# Side-chain and backbone recognition of a HicB-like antitoxin protein by an antibody Fv

A surface that mixes hydrophobic side chains with exposed peptide groups asks two things of a binder: to cover the former closely, and to replace the hydrogen bonds to water that the latter lose on burial. The site studied here, on a HicB-like antitoxin domain-containing protein, posed this problem across strands, loops and a helix. All structures and binding effects described are computational predictions, not experimental findings.

Target sequence: MKLTWKRKQGLYQSGENLYLGAWIVGSVGWSPTSRSGQNYEVCCHLPGIRDHLPWSDSQDEAKRTLEKAVQHWLSKIDGEAS

Starting Fv: VH: QVQLVQSGAEVKKPGSSVKVSCKASGGSFRKSAIGWVRQAPGQGLEWVGSVLPILGAANYARKFQGRVTITADKSSNIAYMELTSLRFEDTAVYYCARQEIIAEPSSSRGISGAFDVWGQGTTVTVSS VL: QSALTQPPSASGSPGQSVTISCTGTYNDVGYGDYVSWYQQHAGKVPKLMIFEDSKRPSGVPDRFSGSKSGNTASLTVSGLQAEDEADYYCSSFIFESQETVFGGGTKLTVL

Predicted structure:
């Protein structure tokens, strides 16, 4: 299965969406509502993933965090034989 | 090869509901989306909505928002489309089709959102 | 509702080439969203002819080709044959909204 990043649409939008094939599974982006001084929020839409993935200091780190979460979820689905 | 087999024709009164089923045979649709596309007599193809069973997520055309529910039962390989508050203009053939959104690595059909396998269609007639 | 714009009809003589256009906007065709094309003979279910703008499924003759430039996708049928007479639909899958749109269809007549 193929993970692909696309920039969010819109001239004033920042951040990127993550697609599993063509299906949107999450996003990353800068947010001013930091709780720890790490401003890059990670959002995942996959069922069974905890709502609060750790925030990051950079967009690249946030992307790696989301990719790992999605890959972990994919490994659980393949292991469930469904 | 995967085949999609749909439930039989329906005749319904205005204001009622219809639920059409679509069963995958010869394989599973778990990693694919199932889309619903309708065609009124003499008219073109119109997307109604899609469900991706592995995510439990559905998207609907704005025209049908609030009147359509599309679901899937992963264990039985059956998808359903329910359309409520039927009108005369909902008379159409309703197709289910496999929509390639999460392609297998070796798939020749890619990750295009295209509909590569079509059911035989279910005629829904709304008549008083 | 946004539909992609296709000419309502097209025609050609056997052996000629015919191109069918499918025009949308930046947000449904131009922004790297994928276009597919379907053939539907009278009374039959649609058949996928082109996916990912220009790719052919196995079993589709290479005289069917797809392309995209700007907000317009095109289906070209070369070496036109009588069995190519059918309705043709383009469709776009829009990544950002996860929606699918179809064109209005083109009736291709072989003269």
């Amino acid at each position: 299965m193929k993970l692909t990043w696309k920039r969010k649409q819109g001239l004033y939008q920042s951040g990127e969406n993550l697609y599993l094939g063509a299906w949107i599974v999450g996003s990353v982006g800068w947010s001013p509502t930091s709780r720890s001084g790490q401003n890059y929020e990670v959002c995942c839409h996959l069922p069974g993933i905890r709502d609060h993935l750790p925030w990051s200091d950079s967009q690249d780190e946030a992307k790696r965090t989301l990719e790992k979460a999605v890959q972990h979820w994919l490994s659980k689905i393949d292991g469930e034989a469904s | 090869q995967v085949q999609l087999v749909q439930s039989g024709a329906e005749v319904k009164k205005p204001g009622s509901s219809v639920k059409v089923s679509c069963k995958a045979s010869g394989g599973s649709f778990r990693k694919s989306a199932i889309g619903w596309v309708r065609q009124a007599p003499g008219q073109g193809l119109e997307w109604v909505g899609s469900v991706l069973p592995i995510l439990g997520a559905a998207n609907y055309a704005r025209k049908f928002q609030g009147r359509v529910t599309i679901t899937a039962d992963k264990s039985s390989n059956i998808a359903y489309m329910e359309l409520t508050s039927l009108r005369f203009e909902d008379t159409a053939v309703y197709y289910c089709a496999r929509q390639e959104i999460i392609a297998e690595p070796s798939s020749s059909r890619g990750i295009s959102g295209a509909f590569d396998v079509w059911g035989q269609g279910t005629t829904v007639t709304v008549s008083s | 509702q946004s539909a992609l714009t296709q000419p309502p009809s097209a025609s050609g003589s056997p052996g000629q080439s015919v191109t069918i256009s499918c025009t949308g906007t930046y947000n449904d065709v131009g922004y790297g969203d994928y276009v597919s094309w379907y053939q539907q003979h009278a009374g039959k279910v649609p058949k996928l002819m082109i996916f990912e703008d220009s790719k052919r499924p196995s079993g589709v003759p290479d005289r069917f080709s797809g392309s995209k430039s700007g907000n317009t996708a095109s289906l070209t049928v070369s070496g036109l044959q009588a069995e190519d007479e059918a309705d043709y639909y383009c469709s776009s899958f829009i990544f950002e909204s996860q929606e699918t749109v179809f064109g209005g269809g083109t009736k291709l007549t072989v003269l």

Residues are numbered sequentially along each chain. In the starting model, heavy-chain A33, L52, L55 and I101 and light-chain Q98 surrounded target W23. Heavy-chain I54 lay against target W73 and I77, while the light chain reached target K6 to Q9. Each mutant was made from, and compared with, the best design so far, called the working design.

## Light-chain Y31V, F95G and E96K

In the light chain, Y31 had hydrogen-bonded to the backbone of target R7, F95 had rested on target K6, Y19 and A22, and E96 had hydrogen-bonded to target Q9 and N17. The predicted effect of replacing all three was strongly negative, and no reliable pose emerged. Losing two rings while placing a positive charge near a basic stretch of the target probably cost too much.

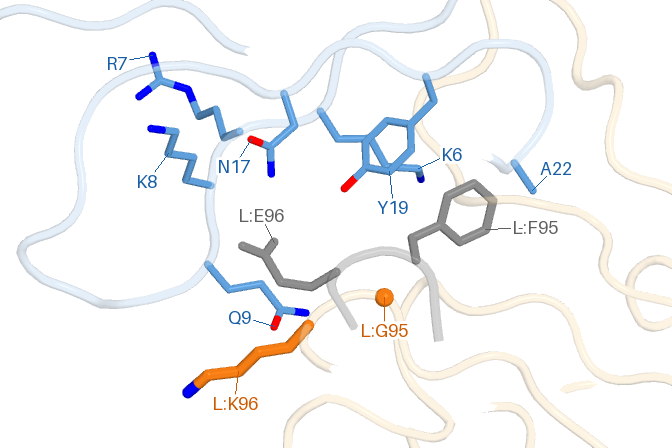
Light-chain F95G and E96K near target K6 to Q9, N17, Y19 and A22, with old side chains gray, new ones orange and target residues blue. Here and below, any dashes link polar atoms that lie close in one sampled model; a bond that most other predictions lack is treated as absent in the text.

## Heavy-chain A57G and light-chain Y31D

Heavy-chain A57 had no consistent target contact, whereas light-chain Y31 touched target R7 and Q9. Together these edits had a negative predicted effect. The complex could not be modelled confidently, but the basic residues nearby evidently did not guarantee a benefit from aspartate.

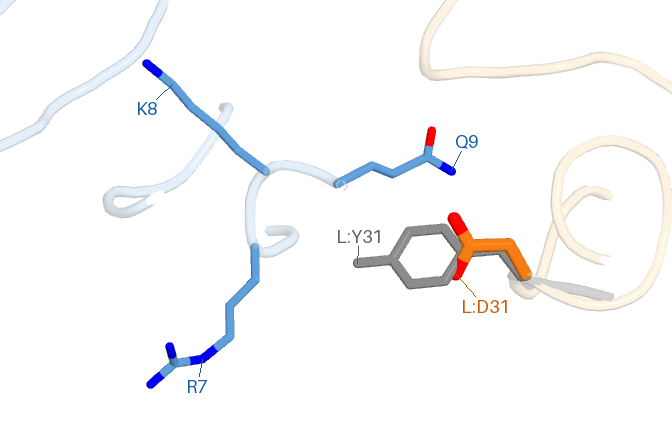
Light-chain Y31D beside target R7, K8 and Q9.

## Heavy-chain L52I and I102F, light-chain F93E

Three hydrophobic contacts were edited: heavy-chain L52 on target W23, heavy-chain I102 on target M1 and L20, and light-chain F93 on target A22. The predicted effect was strongly negative, leaving no dependable pose. Burying a carboxylate against target A22 may have been costly, although either change of shape could have contributed.

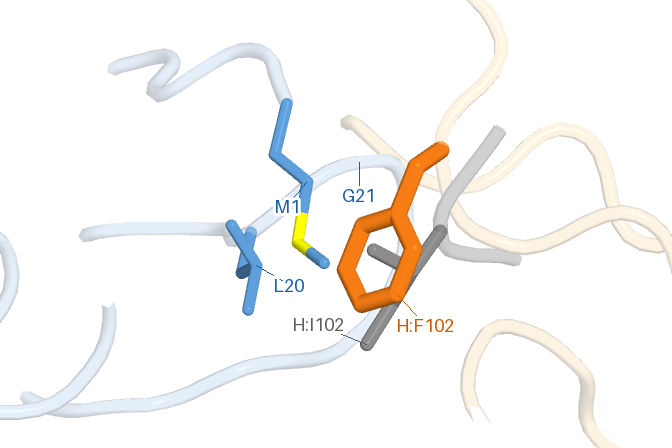
Heavy-chain I102F with target M1, L20 and G21.

## Heavy-chain E100P, G110S and I111D

Of these CDR-H3 residues, only I111 had steadily touched the target, at K2 and G21. The predicted effect was strongly positive, and the mutant became the working design.

In a shifted pose, the backbone of heavy-chain P100 hydrogen-bonded to target W23. Heavy-chain D111 lay against target G21 and formed a backbone-to-backbone bond with A22, while heavy-chain S110 made no lasting contact. Heavy-chain R30 gained a salt bridge to target E80 as heavy-chain K31 lost one to D78. Since both new CDR-H3 bonds used its main chain, the edits probably acted through loop conformation, which proline restricts; their separate shares were unresolved.

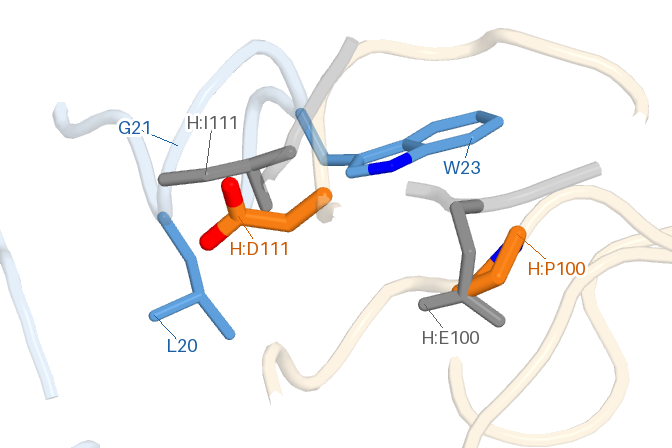
Heavy-chain I111D and E100P around target L20, G21 and W23.

## Heavy-chain S28N and light-chain Y34K

Heavy-chain S28 had grazed target A81 and S82, and light-chain Y34 had leaned on target A22. This pair gave a negative predicted effect. Heavy-chain N28 still brushed target A81, but light-chain K34 found no partner, and heavy-chain R30 and K31 lost contacts with target E80. Lysine may have been poorly suited to the uncharged patch around target A22.

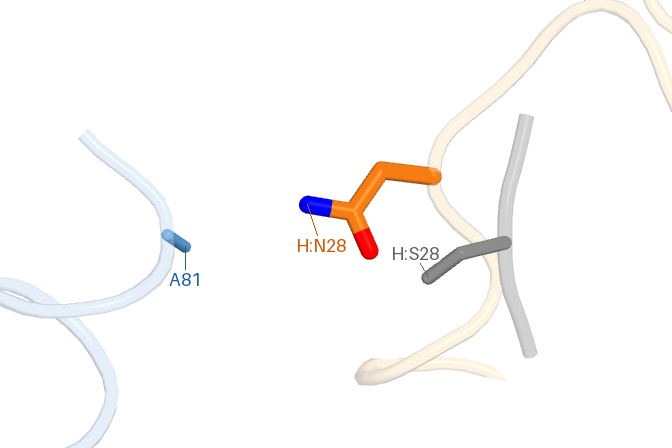
Heavy-chain S28N next to target A81.

## Heavy-chain R109P and G113Y

Both heavy-chain residues had made only glancing contacts, R109 with target S82 and G113 with target A22 and W23. For this mutant the predicted effect was strongly negative, and its placement was uncertain. Tyrosine may have overfilled the space beside glycine, or proline may have distorted the loop.

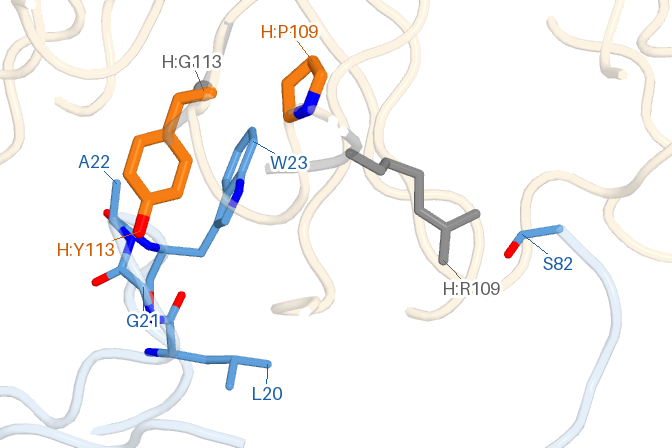
Heavy-chain G113Y and R109P with target L20 to W23 and S82.

## Heavy-chain P100E, I101L and G113I

Heavy-chain P100 had hydrogen-bonded to target W23, I101 had packed against it, and G113 lay at its edge. The predicted effect was negative. The pose moved, and the restored heavy-chain E100 made no steady contact. Heavy-chain L101 and I113 met target L20 and G21, respectively, while heavy-chain Q99 lost target W23. The new contacts apparently did not repay the loosened hold on the tryptophan.

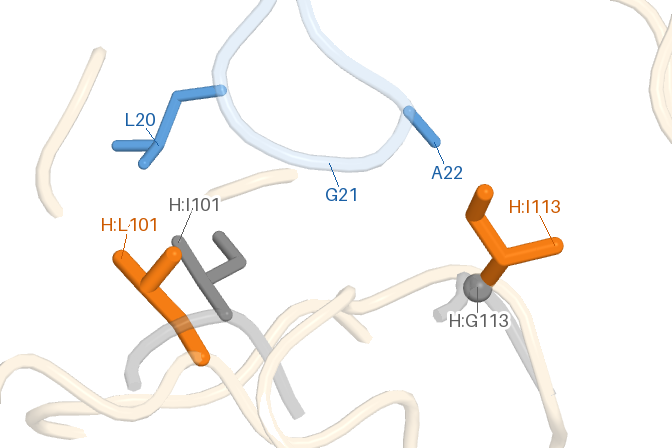
Heavy-chain I101L and G113I near target L20, G21 and A22.

## Heavy-chain A33G and R109E

Heavy-chain A33 had packed against target W23, while R109 only skimmed target S82. A positive predicted effect followed, and both edits entered the working design. Neither new residue touched the target consistently, but heavy-chain L55 gained contact with target W23, and light-chain Y31 regained its bond to target R7. Heavy-chain K31 lost target E80. Removing a methyl group may have let the indole settle differently, although the charge reversal could also have mattered.

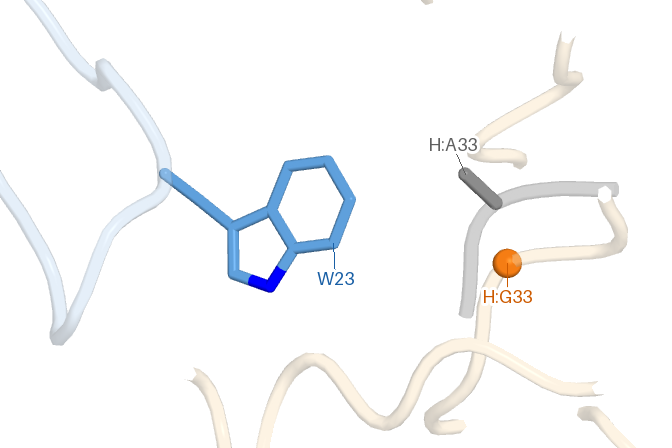
Heavy-chain A33G beside target W23.

## Heavy-chain I54V and A103W

Heavy-chain I54 had rested on target W73, and A103 had no regular partner. The predicted effect proved strongly negative. Heavy-chain V54 touched target W73 and I77, and heavy-chain W103 reached target M1 and K2, yet the backbone bonds of heavy-chain P100 and D111 both disappeared. Extra peripheral packing seemed to come at the expense of the central hydrogen bonds.

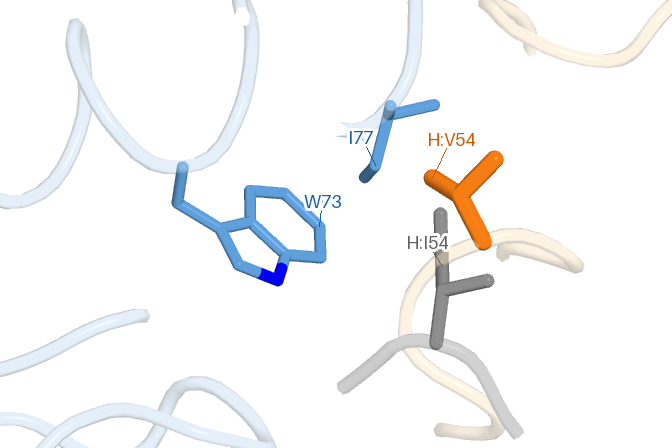
Heavy-chain I54V against target W73 and I77.

## Heavy-chain I102L and G113M, light-chain Q98Y

Heavy-chain I102 had touched target M1 and I77, and heavy-chain G113 bordered target A22 and W23. Light-chain Q98 had hydrogen-bonded to the backbone of target A22 and I24. The combination had a strongly negative predicted effect and yielded no trustworthy pose. Tyrosine cannot reproduce the paired donor and acceptor of a glutamine amide, and methionine may have crowded the same region.

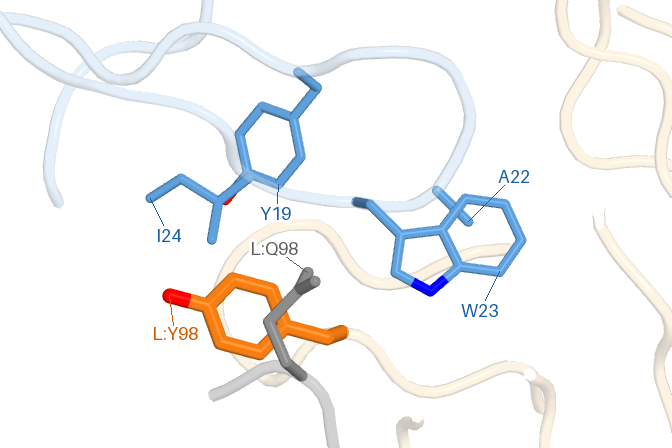
Light-chain Q98Y among target Y19, A22, W23 and I24.

## Heavy-chain I54L and light-chain Y34W

These edits altered heavy-chain I54, on target W73, and light-chain Y34, on target A22. Their predicted effect was negative. Heavy-chain L54 touched target W73 and I77, but light-chain W34 made no stable contact. The hydrogen bonds of heavy-chain P100 and D111 and light-chain Y31 were lost, suggesting that the larger ring or the altered branching disturbed the fit.

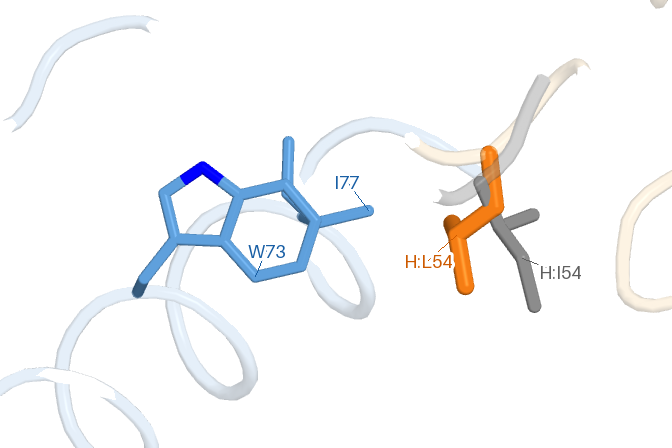
Heavy-chain I54L with target W73 and I77.

## Heavy-chain S28T and light-chain Y31F

Heavy-chain S28 had no persistent contact by this stage; light-chain Y31 bonded to target R7 and packed on Q9. The predicted effect was neutral, and the working design was retained. Heavy-chain T28 grazed target S82, and light-chain F31 lost both contacts, implying that the tyrosine's hydrogen bond was dispensable here.

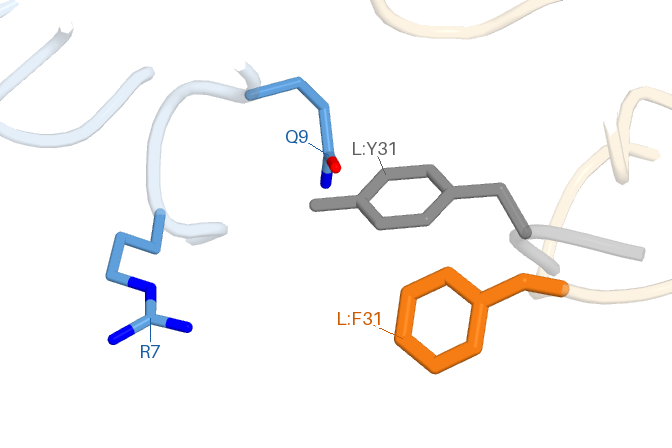
Light-chain Y31F near target R7 and Q9.

## Light-chain D33N and Y34N

Light-chain D33 had no steady partner, and Y34 lay against target A22. Here the predicted effect was positive, so both asparagines were carried forward. Light-chain N33 remained out of contact and N34 only brushed target A22. The contacts did not explain the gain.

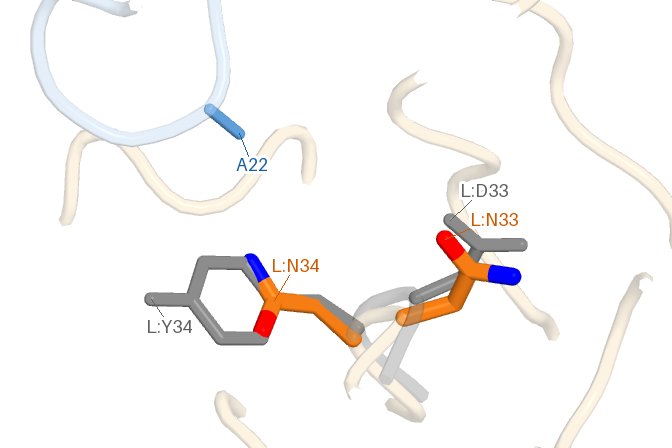
Light-chain Y34N and D33N by target A22.

## Heavy-chain L52Y and I54V

Heavy-chain L52 had covered target W23, and I54 had spanned target W73 and I77. A strongly negative predicted effect resulted. Heavy-chain Y52 still met target W23, but heavy-chain V54 reached only W73, and the salt bridge from heavy-chain R30 to target E80 broke. Both mutants containing this valine fared badly, consistent with a preference for isoleucine, though neither isolated the edit.

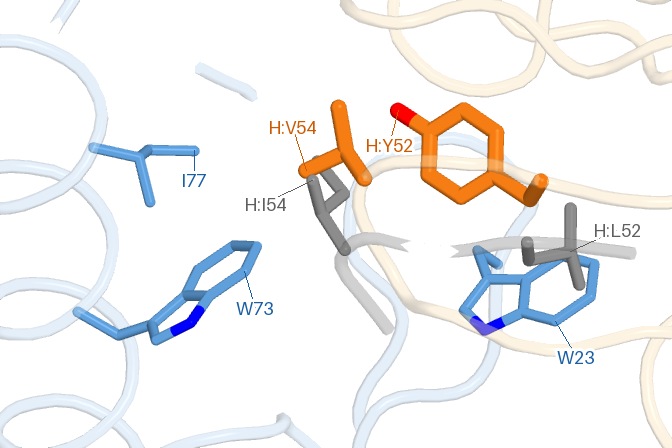
Heavy-chain I54V and L52Y with target W23, W73 and I77.

## Heavy-chain P100I and D111T

Heavy-chain P100 and D111 had supplied backbone hydrogen bonds to target W23 and A22. Replacing them had a strongly negative predicted effect. Both bonds vanished, as did the salt bridges to target E80 and, since re-formed, D78. Heavy-chain I100 merely grazed target A22, and heavy-chain T111 stayed on G21. A backbone bond from heavy-chain I101 to target A22 did not compensate, supporting the view that loop geometry mattered.

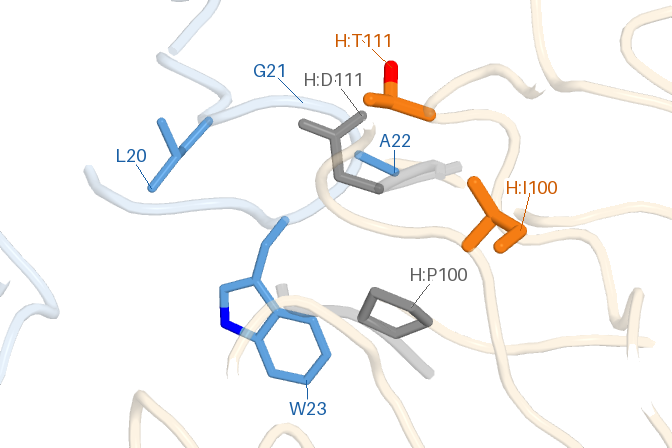
Heavy-chain D111T and P100I around target L20 to W23.

## Light-chain N34L and F93Y

Light-chain N34 had lightly touched target A22, and F93 had packed on target A22 and W23. The predicted effect was strongly negative. Light-chain L34 made no steady contact, while Y93 hydrogen-bonded to the backbone of target A22 but left W23. The pose shifted, breaking both salt bridges and the contact of heavy-chain I54 with target W73. Accommodating the hydroxyl may have displaced the Fv.

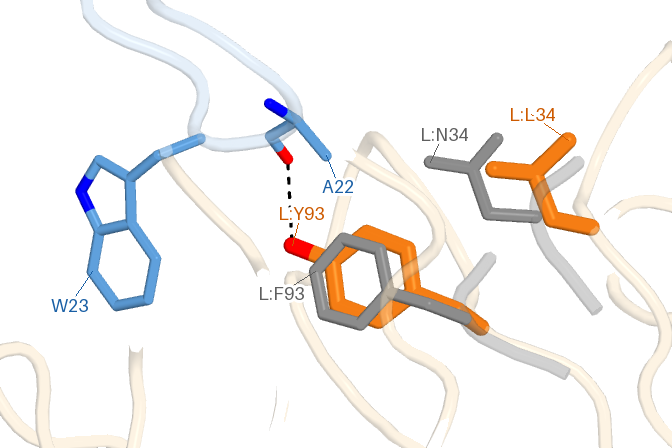
Light-chain F93Y and N34L beside target A22 and W23.

## Heavy-chain D111I, light-chain F95T and Q98G

Heavy-chain D111 and light-chain Q98 had hydrogen-bonded to the target backbone at A22, the latter also at I24, and light-chain F95 had covered target K6, Y19 and A22. The predicted effect was strongly negative, with no credible pose. The mutant probably removed too much support around target A22 at once.

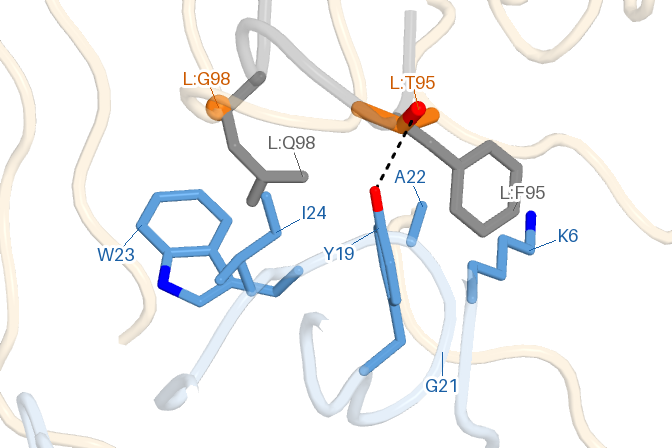
Light-chain F95T and Q98G with target K6, Y19 and G21 to I24.

## Heavy-chain L55I and light-chain Y31S

Heavy-chain L55 had bridged target W23 and W73, and light-chain Y31 had rested on target Q9. The two edits produced a negative predicted effect. Heavy-chain I55 kept both tryptophans and added target L46, whereas light-chain S31 scarcely reached target Q9. Given that phenylalanine was tolerated and valine and aspartate appeared only in poorer mutants, light-chain position 31 may favor a ring.

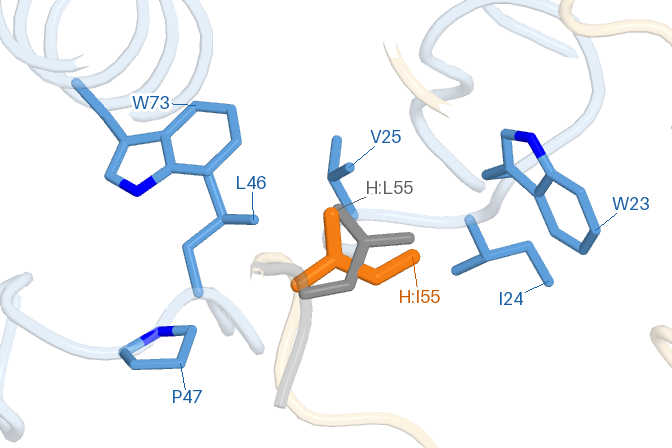
Heavy-chain L55I among target W23 to V25, L46, P47 and W73.

## The final design and the requirements of the site

The best design carried heavy-chain A33G, E100P, R109E, G110S and I111D with light-chain D33N and Y34N. Its predicted effect relative to the start was strongly positive, and its interface was modelled with confidence.

Final Fv: VH: QVQLVQSGAEVKKPGSSVKVSCKASGGSFRKSGIGWVRQAPGQGLEWVGSVLPILGAANYARKFQGRVTITADKSSNIAYMELTSLRFEDTAVYYCARQPIIAEPSSSESDSGAFDVWGQGTTVTVSS VL: QSALTQPPSASGSPGQSVTISCTGTYNDVGYGNNVSWYQQHAGKVPKLMIFEDSKRPSGVPDRFSGSKSGNTASLTVSGLQAEDEADYYCSSFIFESQETVFGGGTKLTVL

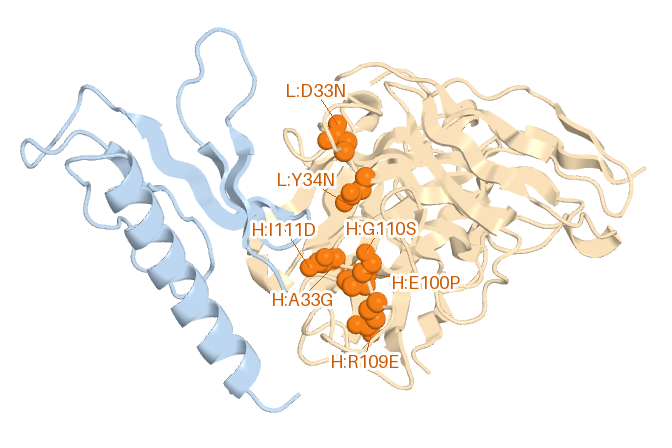
The final complex, with the target pale blue, the binder pale orange and side chains differing from the start as orange spheres.

Because edits always came in groups, preferences at single positions remain inferences. The predictions favored enclosing target W23 with aliphatic heavy-chain L52, L55 and I101, assisted by heavy-chain Q99, with heavy-chain I54 covering target W73 and I77. They favored backbone hydrogen bonds to this central segment from heavy-chain P100 and D111 and the amide of light-chain Q98. Phenylalanines at light-chain 93 and 95 covered target A22. At the edges, basic heavy-chain R30 and K31 paired with target E80 and D78, and light-chain Y31 and E96 met target Q9.

The predictions favored glycine at heavy-chain 33 and 113 and a small polar residue at light-chain 34. They disfavored bulk at the latter two positions, stripping the light-chain rings, and any added packing that displaced the backbone bonds to target A22 and W23.